Antibody Fv designs against an ASCH domain-containing protein from Oscillatoriales

Target sequence: MESTQAIQDVKEITFPATVVSIINRYKLAINRGTIHGLKEGQRVLVYRMSEEELRDPNSGESLGYLEIVKGKGRIIHVQEKISTIESDQKQFRRMATKRTGLYGSGEEVMETLDELIPFEDPEVGDMVKPI

Starting Fv, numbered sequentially along each chain: VH: DVQLQESGPSLVKPSQTLSLTCSVTGDSVSSRLWSWIRKFPGNRLEYMGYVSSTGLTNYNPSLKSRISITRDTSKNQYYLDLNSVTTEDTATYYCANGNFKYWGQGTLVTVSA VL: DIVLTQSPATLSVTPGNSVSLSCRASQSVDDVLHWYQQKSHESPRLLIKYADELMSGIPSRFSGSGSGTDFTLSINSVETEDFGMYFCQQTRSLPFTFGGGTKLEIK

Predicted complex (target, then binder):
Amino acid sequence: MESTQAIQDVKEITFPATVVSIINRYKLAINRGTIHGLKEGQRVLVYRMSEEELRDPNSGESLGYLEIVKGKGRIIHVQEKISTIESDQKQFRRMATKRTGLYGSGEEVMETLDELIPFEDPEVGDMVKPI
Amino acid sequence: DVQLQESGPSLVKPSQTLSLTCSVTGDSVSSRLWSWIRKFPGNRLEYMGYVSSTGLTNYNPSLKSRISITRDTSKNQYYLDLNSVTTEDTATYYCANGNFKYWGQGTLVTVSA
Amino acid sequence: DIVLTQSPATLSVTPGNSVSLSCRASQSVDDVLHWYQQKSHESPRLLIKYADELMSGIPSRFSGSGSGTDFTLSINSVETEDFGMYFCQQTRSLPFTFGGGTKLEIK
Repeated sequence: MESTQAIQDVKEITFPATVVSIINRYKLAINRGTIHGLKEGQRVLVYRMSEEELRDPNSGESLGYLEIVKGKGRIIHVQEKISTIESDQKQFRRMATKRTGLYGSGEEVMETLDELIPFEDPEVGDMVKPI
Repeated sequence: DVQLQESGPSLVKPSQTLSLTCSVTGDSVSSRLWSWIRKFPGNRLEYMGYVSSTGLTNYNPSLKSRISITRDTSKNQYYLDLNSVTTEDTATYYCANGNFKYWGQGTLVTVSA
Repeated sequence: DIVLTQSPATLSVTPGNSVSLSCRASQSVDDVLHWYQQKSHESPRLLIKYADELMSGIPSRFSGSGSGTDFTLSINSVETEDFGMYFCQQTRSLPFTFGGGTKLEIK
């Protein structure tokens, strides 16, 4: 009775997933796992919906609701009903560092460092969808 | 800008239900996670629980059978009900948003016969 | 529950000097540790989130460090408006918990 319908119902509502735990500023747990078809490496968007409906100023057409983006990430671990996502966005910071220059002068050198960007204000209840 | 304001009785008798309202302006009750926190005499803070943007709740286990957090999106308010209070529930009660950036001013509730 | 132990309970300082406040967690909270200031008759004010991220509008004399179980809030050159209570909070695991606080007072 329910087996075929339940399978279809689960797949139809796999996304958006919901953040259920904030592991750290770079890692979130979501309420979807292997039984929902999630796999490591899948990229996702973390967001919430604005309540303000936007309209085209030229035509008056409803364009829908703005997604307020919290960040982008990648599934890094999948359990039966839970997946862990990690932010995969980077920012480049220029920082002065000391190192031996080409001529051994001990020059101060500006270097670009890759730093992960944390999710912005993540909350339990935020939405997650594939990208 | 987001503003939160607690309201409710300042005095509640033991065994009654403590009921507080948080009124929210500048944001929607249905769009974010909203929390209740209390501060006991002696400066001890306790996280009580939340209601999420999807309506899910989570409660401190120490309060689980006594606490209820609900919301009314039409009034842009969310509520705390704490049943069967004792004098140990005397505290200043705060509402706050989910990232704890915005807090209400707090309301002192005294539980006394 | 994760217990956060703050030390010292009271810290007396002459304005202009620097201080460090400690928060120790009973188990790892990774970097999910936040610091608050609360002055008399005011609501808590979030100073630092995720151990070391200074909130907008908070003076740069405040900084945070640590991860896992040991965390420090530092105030470089304390000013008179800095006196009050300081709390740490973990939001790594439910229920979220707060430390017992450190009172910063004028010497």

All structures and binding effects here are computed predictions that experiments would have to confirm.

The first variant combines light D31Y and light E53H, and is expected to reduce affinity sharply. In the starting design, both acidic side chains form salt bridges with target R25, and light E53 also packs against it. The variant has no reliable modelled pose. Lost charge pairing is a likely cause, though the edits cannot be separated. The starting design remains the current lead.

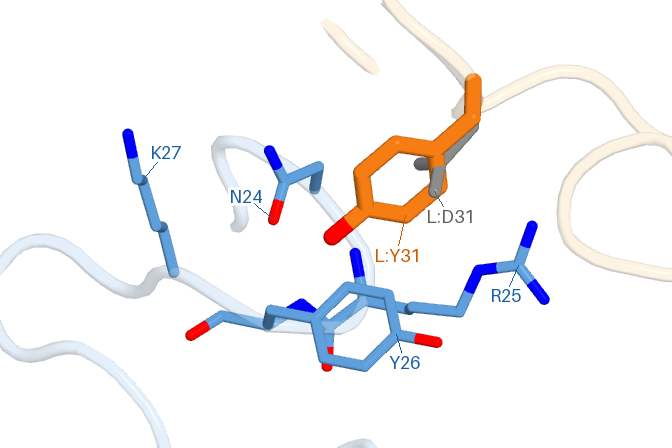
Light D31Y laid onto the earlier pose near target N24, R25, Y26 and K27, with the old side chain gray, the new one orange and the target blue. Each close-up shows one of several predicted models, with close polar atoms joined by dashes; some don't hold up in repeat predictions, and the text doesn't count them.

Heavy S28Y with heavy G98K is also expected to reduce affinity greatly. Heavy S28 hydrogen-bonds to and packs against target E51, while heavy G98 only grazes target E123. Lysine might seem a natural partner for that glutamate, but the complex is no longer placed with confidence. Either larger side chain may crowd the interface.

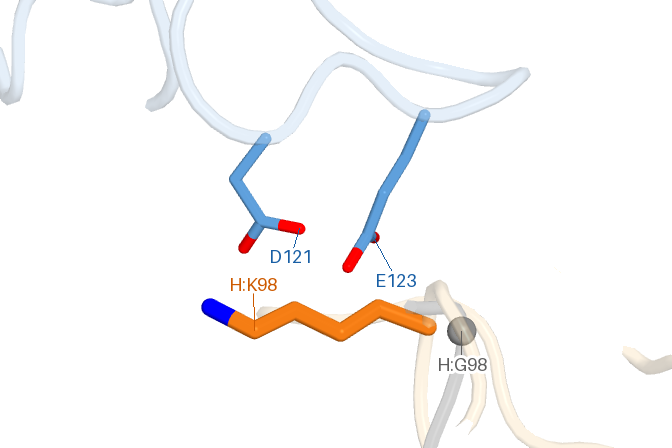
Heavy G98K overlaid on the earlier pose, with target D121 and E123.

Pairing heavy S31I with light D52Q is expected to reduce affinity. Heavy S31 rests against target E51, and light D52 forms a salt bridge with target R25. Isoleucine brings a nonpolar branch toward a charged residue, and glutamine cannot supply aspartate's charge. Either could matter, and no dependable pose distinguishes them.

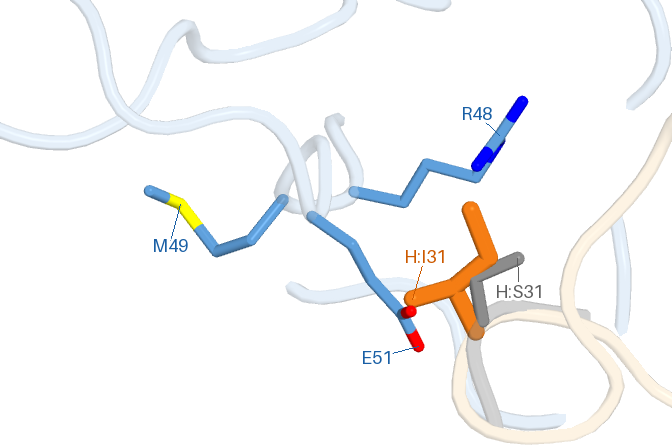
Heavy S31I superimposed on the earlier pose, beside target R48, M49 and E51.

Heavy S28K and light D31E together are expected to reduce affinity as well. On paper, lysine complements target E51 and glutamate keeps the charge facing target R25. Yet the pose becomes uncertain, which suggests that side-chain length matters at one or both positions.

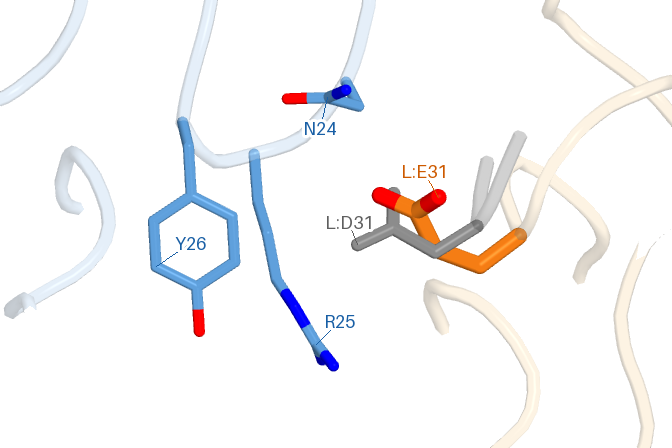
Light D31E with target N24, R25 and Y26.

For heavy Y50H with heavy S53G, the expectation is a large reduction in affinity. The tyrosine packs against target V124, and the serine hydrogen-bonds to the backbone of target G125. Histidine offers a smaller, more polar ring and glycine has no hydroxyl, so both contacts may suffer, although the model gives no trustworthy arrangement.

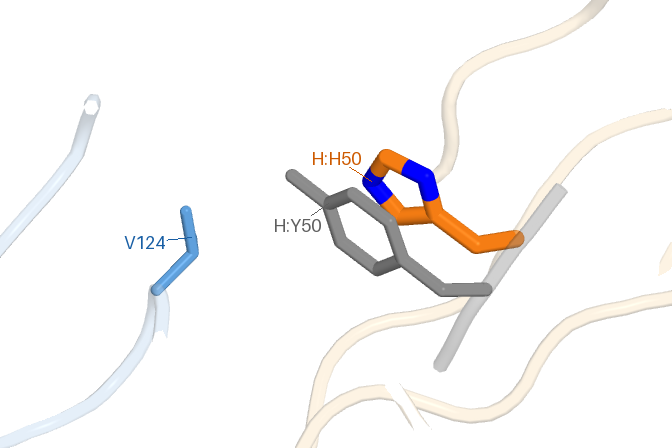
Heavy Y50H and target V124.

Light V32Y plus light E53W is expected to reduce affinity markedly. The valine lies against target N24, and the glutamate pairs with target R25. No convincing pose emerges, perhaps because the bulky rings fit poorly here or because a negative charge is gone.

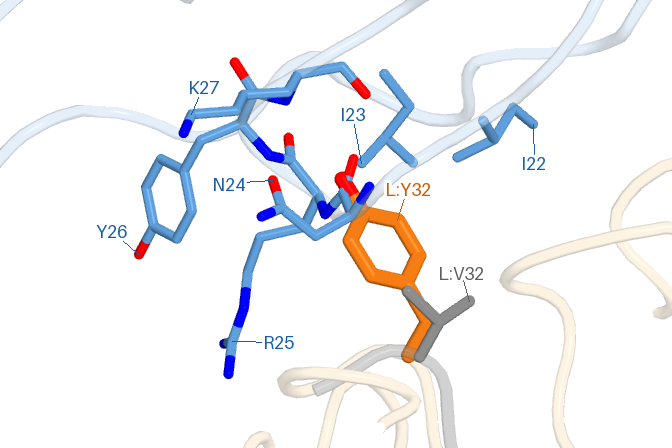
Light V32Y placed on the earlier pose, alongside target residues I22 through K27.

Light D31H alone is expected to reduce affinity steeply. It replaces an aspartate that forms a salt bridge with target R25 with a larger, mostly neutral ring, and the binding mode becomes unresolved. This isolated edit suggests that the aspartate's charge, compact shape or both are important.

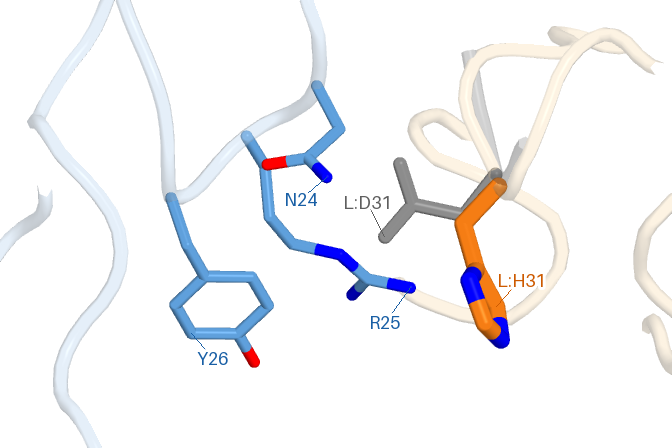
Light D31H set on the earlier pose, near target N24, R25 and Y26.

With light E53D, affinity is expected to stay about the same. The shorter acid gives up the salt bridge and packing with target R25 and now only brushes it. That particular bridge therefore seems dispensable, at least while an acid remains here and light D31 and D52 are retained. The edit is not carried forward.

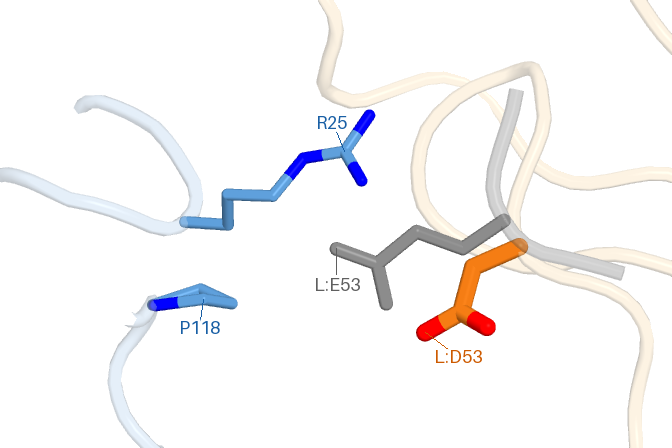
Light E53D with target R25 and P118.

Combining heavy S53I and light D30N is expected to reduce affinity substantially. Isoleucine cannot reproduce the serine's hydrogen bond to the target G125 backbone. Light D30 hydrogen-bonds to and packs against target N24, and asparagine keeps its size but changes its charge and bonding pattern. The pose is unreliable, and neither edit can be singled out.

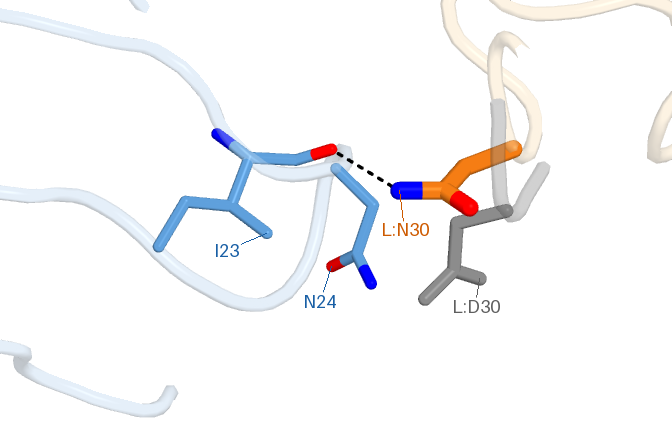
Light D30N beside target I23 and N24.

Light L94R is expected to enhance affinity. The leucine in this CDR-L3 position has no consistent target contact, whereas arginine hydrogen-bonds to the backbone of target V20. Its long side chain and hydrogen-bond donors appear well suited to reaching that strand, adding a contact at a previously unused position. This variant becomes the current lead.

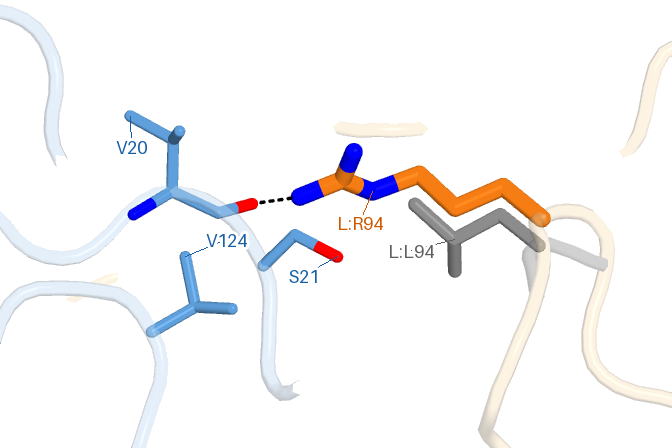
Light L94R with target V20, S21 and V124.

Adding heavy F100Y and light T91G to the current lead is expected to enhance affinity further. Neither residue at heavy position 100 engages the target steadily, and light position 91 only skims target I22 before and after. Elsewhere, light D31 gains packing against target N24 and R25 and a hydrogen bond to the target R25 backbone, while heavy L33 loses its packing against target E123. The loops may settle differently, but neither edit can take the credit alone. Both are kept in the current lead.

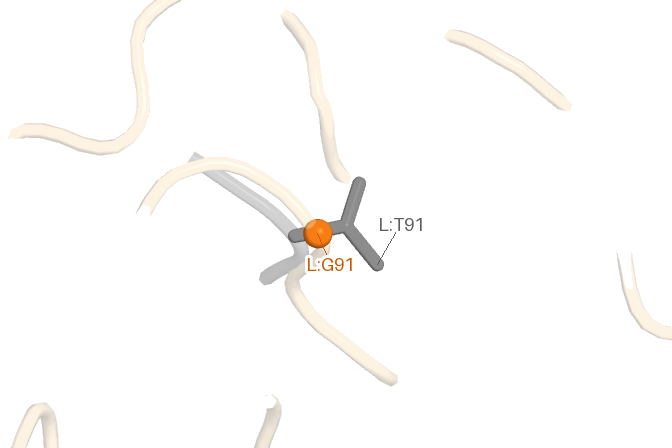
Light T91G, with no target residue close enough to be drawn.

A large reduction in affinity is expected from heavy R32W. The arginine lies against the like-charged target R48, but also forms a salt bridge with target E123. With tryptophan there is no credible pose. Losing the bridge or adding a rigid ring apparently outweighs any relief from repulsion, so the arginine stays.

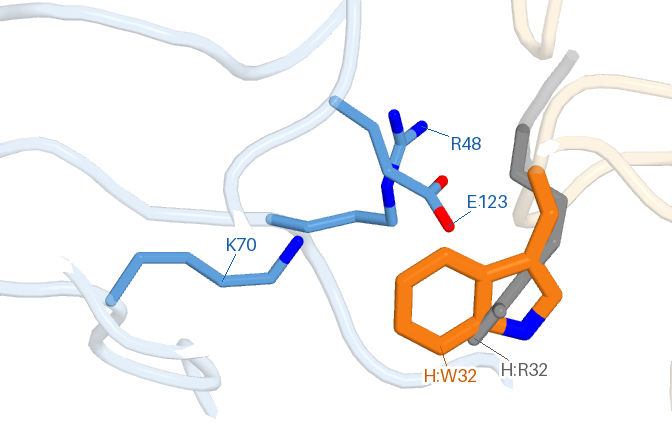
Heavy R32W among target R48, K70 and E123.

Heavy W34S together with light F96Y is expected to enhance affinity. Heavy position 34 has no steady target contact in either form, and light position 96 goes from none to a faint touch on target V124. Relative to the current lead, heavy N99 gains a hydrogen bond to the target P122 backbone and the heavy L33 backbone bonds to target E123, while light Y50 stops packing against target P122. An indirect adjustment of the loops is plausible, with each edit's share unknown. The pair joins the current lead.

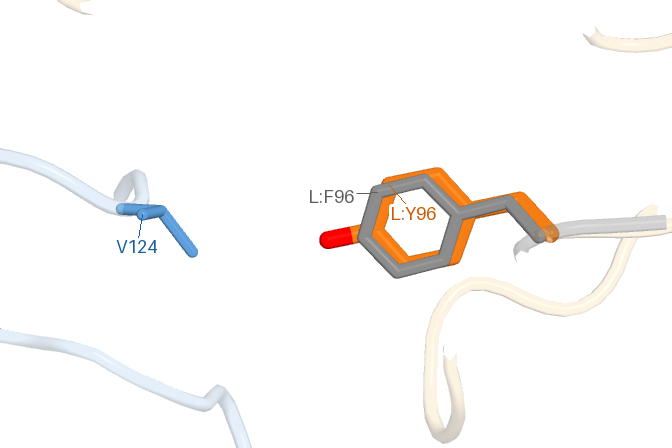
Light F96Y and target V124.

Light D31L with light E53P is expected to reduce affinity severely. In the current lead, light D31 packs against target N24 and R25 and makes both a salt bridge and a backbone hydrogen bond with the latter, which light E53 also pairs with. Neither replacement side chain can make those polar contacts, and proline may distort CDR-L2. The pose is again undetermined, and the current lead stands.

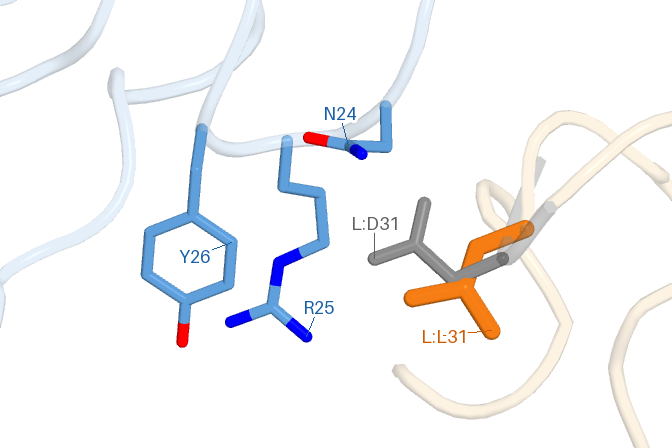
Light D31L near target N24, R25 and Y26.

The best design carries heavy W34S and F100Y with light T91G, L94R and F96Y. Its interface is confidently modelled, and it is expected to enhance affinity greatly over the starting design.

Its sequences: VH: DVQLQESGPSLVKPSQTLSLTCSVTGDSVSSRLSSWIRKFPGNRLEYMGYVSSTGLTNYNPSLKSRISITRDTSKNQYYLDLNSVTTEDTATYYCANGNYKYWGQGTLVTVSA VL: DIVLTQSPATLSVTPGNSVSLSCRASQSVDDVLHWYQQKSHESPRLLIKYADELMSGIPSRFSGSGSGTDFTLSINSVETEDFGMYFCQQGRSRPYTFGGGTKLEIK

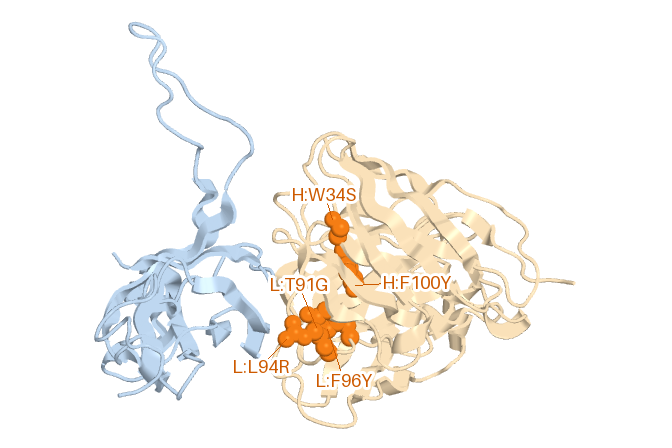
The whole final complex, with the target pale blue, the binder pale orange and side chains that differ from the start as orange spheres.

The predictions favor a binder that surrounds target R25 with acids at light positions 31, 52 and 53. Aspartate is preferred at light 31, while light 53 accepts either acid. Nearby, light D30 bonds to target N24, light V32 and Y50 pack on target I22, and light R92 and R94 reach the backbone of target I23 and V20. Along the target stretch from D121 to V124, the modelled interface uses positive side chains at light K49 and heavy R32, a hydrogen-bonding side chain at heavy N99, and nonpolar packing from heavy L33 and Y50. Small serines at heavy 28 and 31 meet target E51 and R48.

The predictions argue against putting rings in place of light D31 or heavy R32 and, less directly because those edits came in pairs, against neutralizing the other acids or enlarging the small contact residues. They favor preserving the established contacts and editing positions that have little or no hold on the target, especially in CDR-L3, though the variant carrying heavy G98K shows that such edits are no guarantee.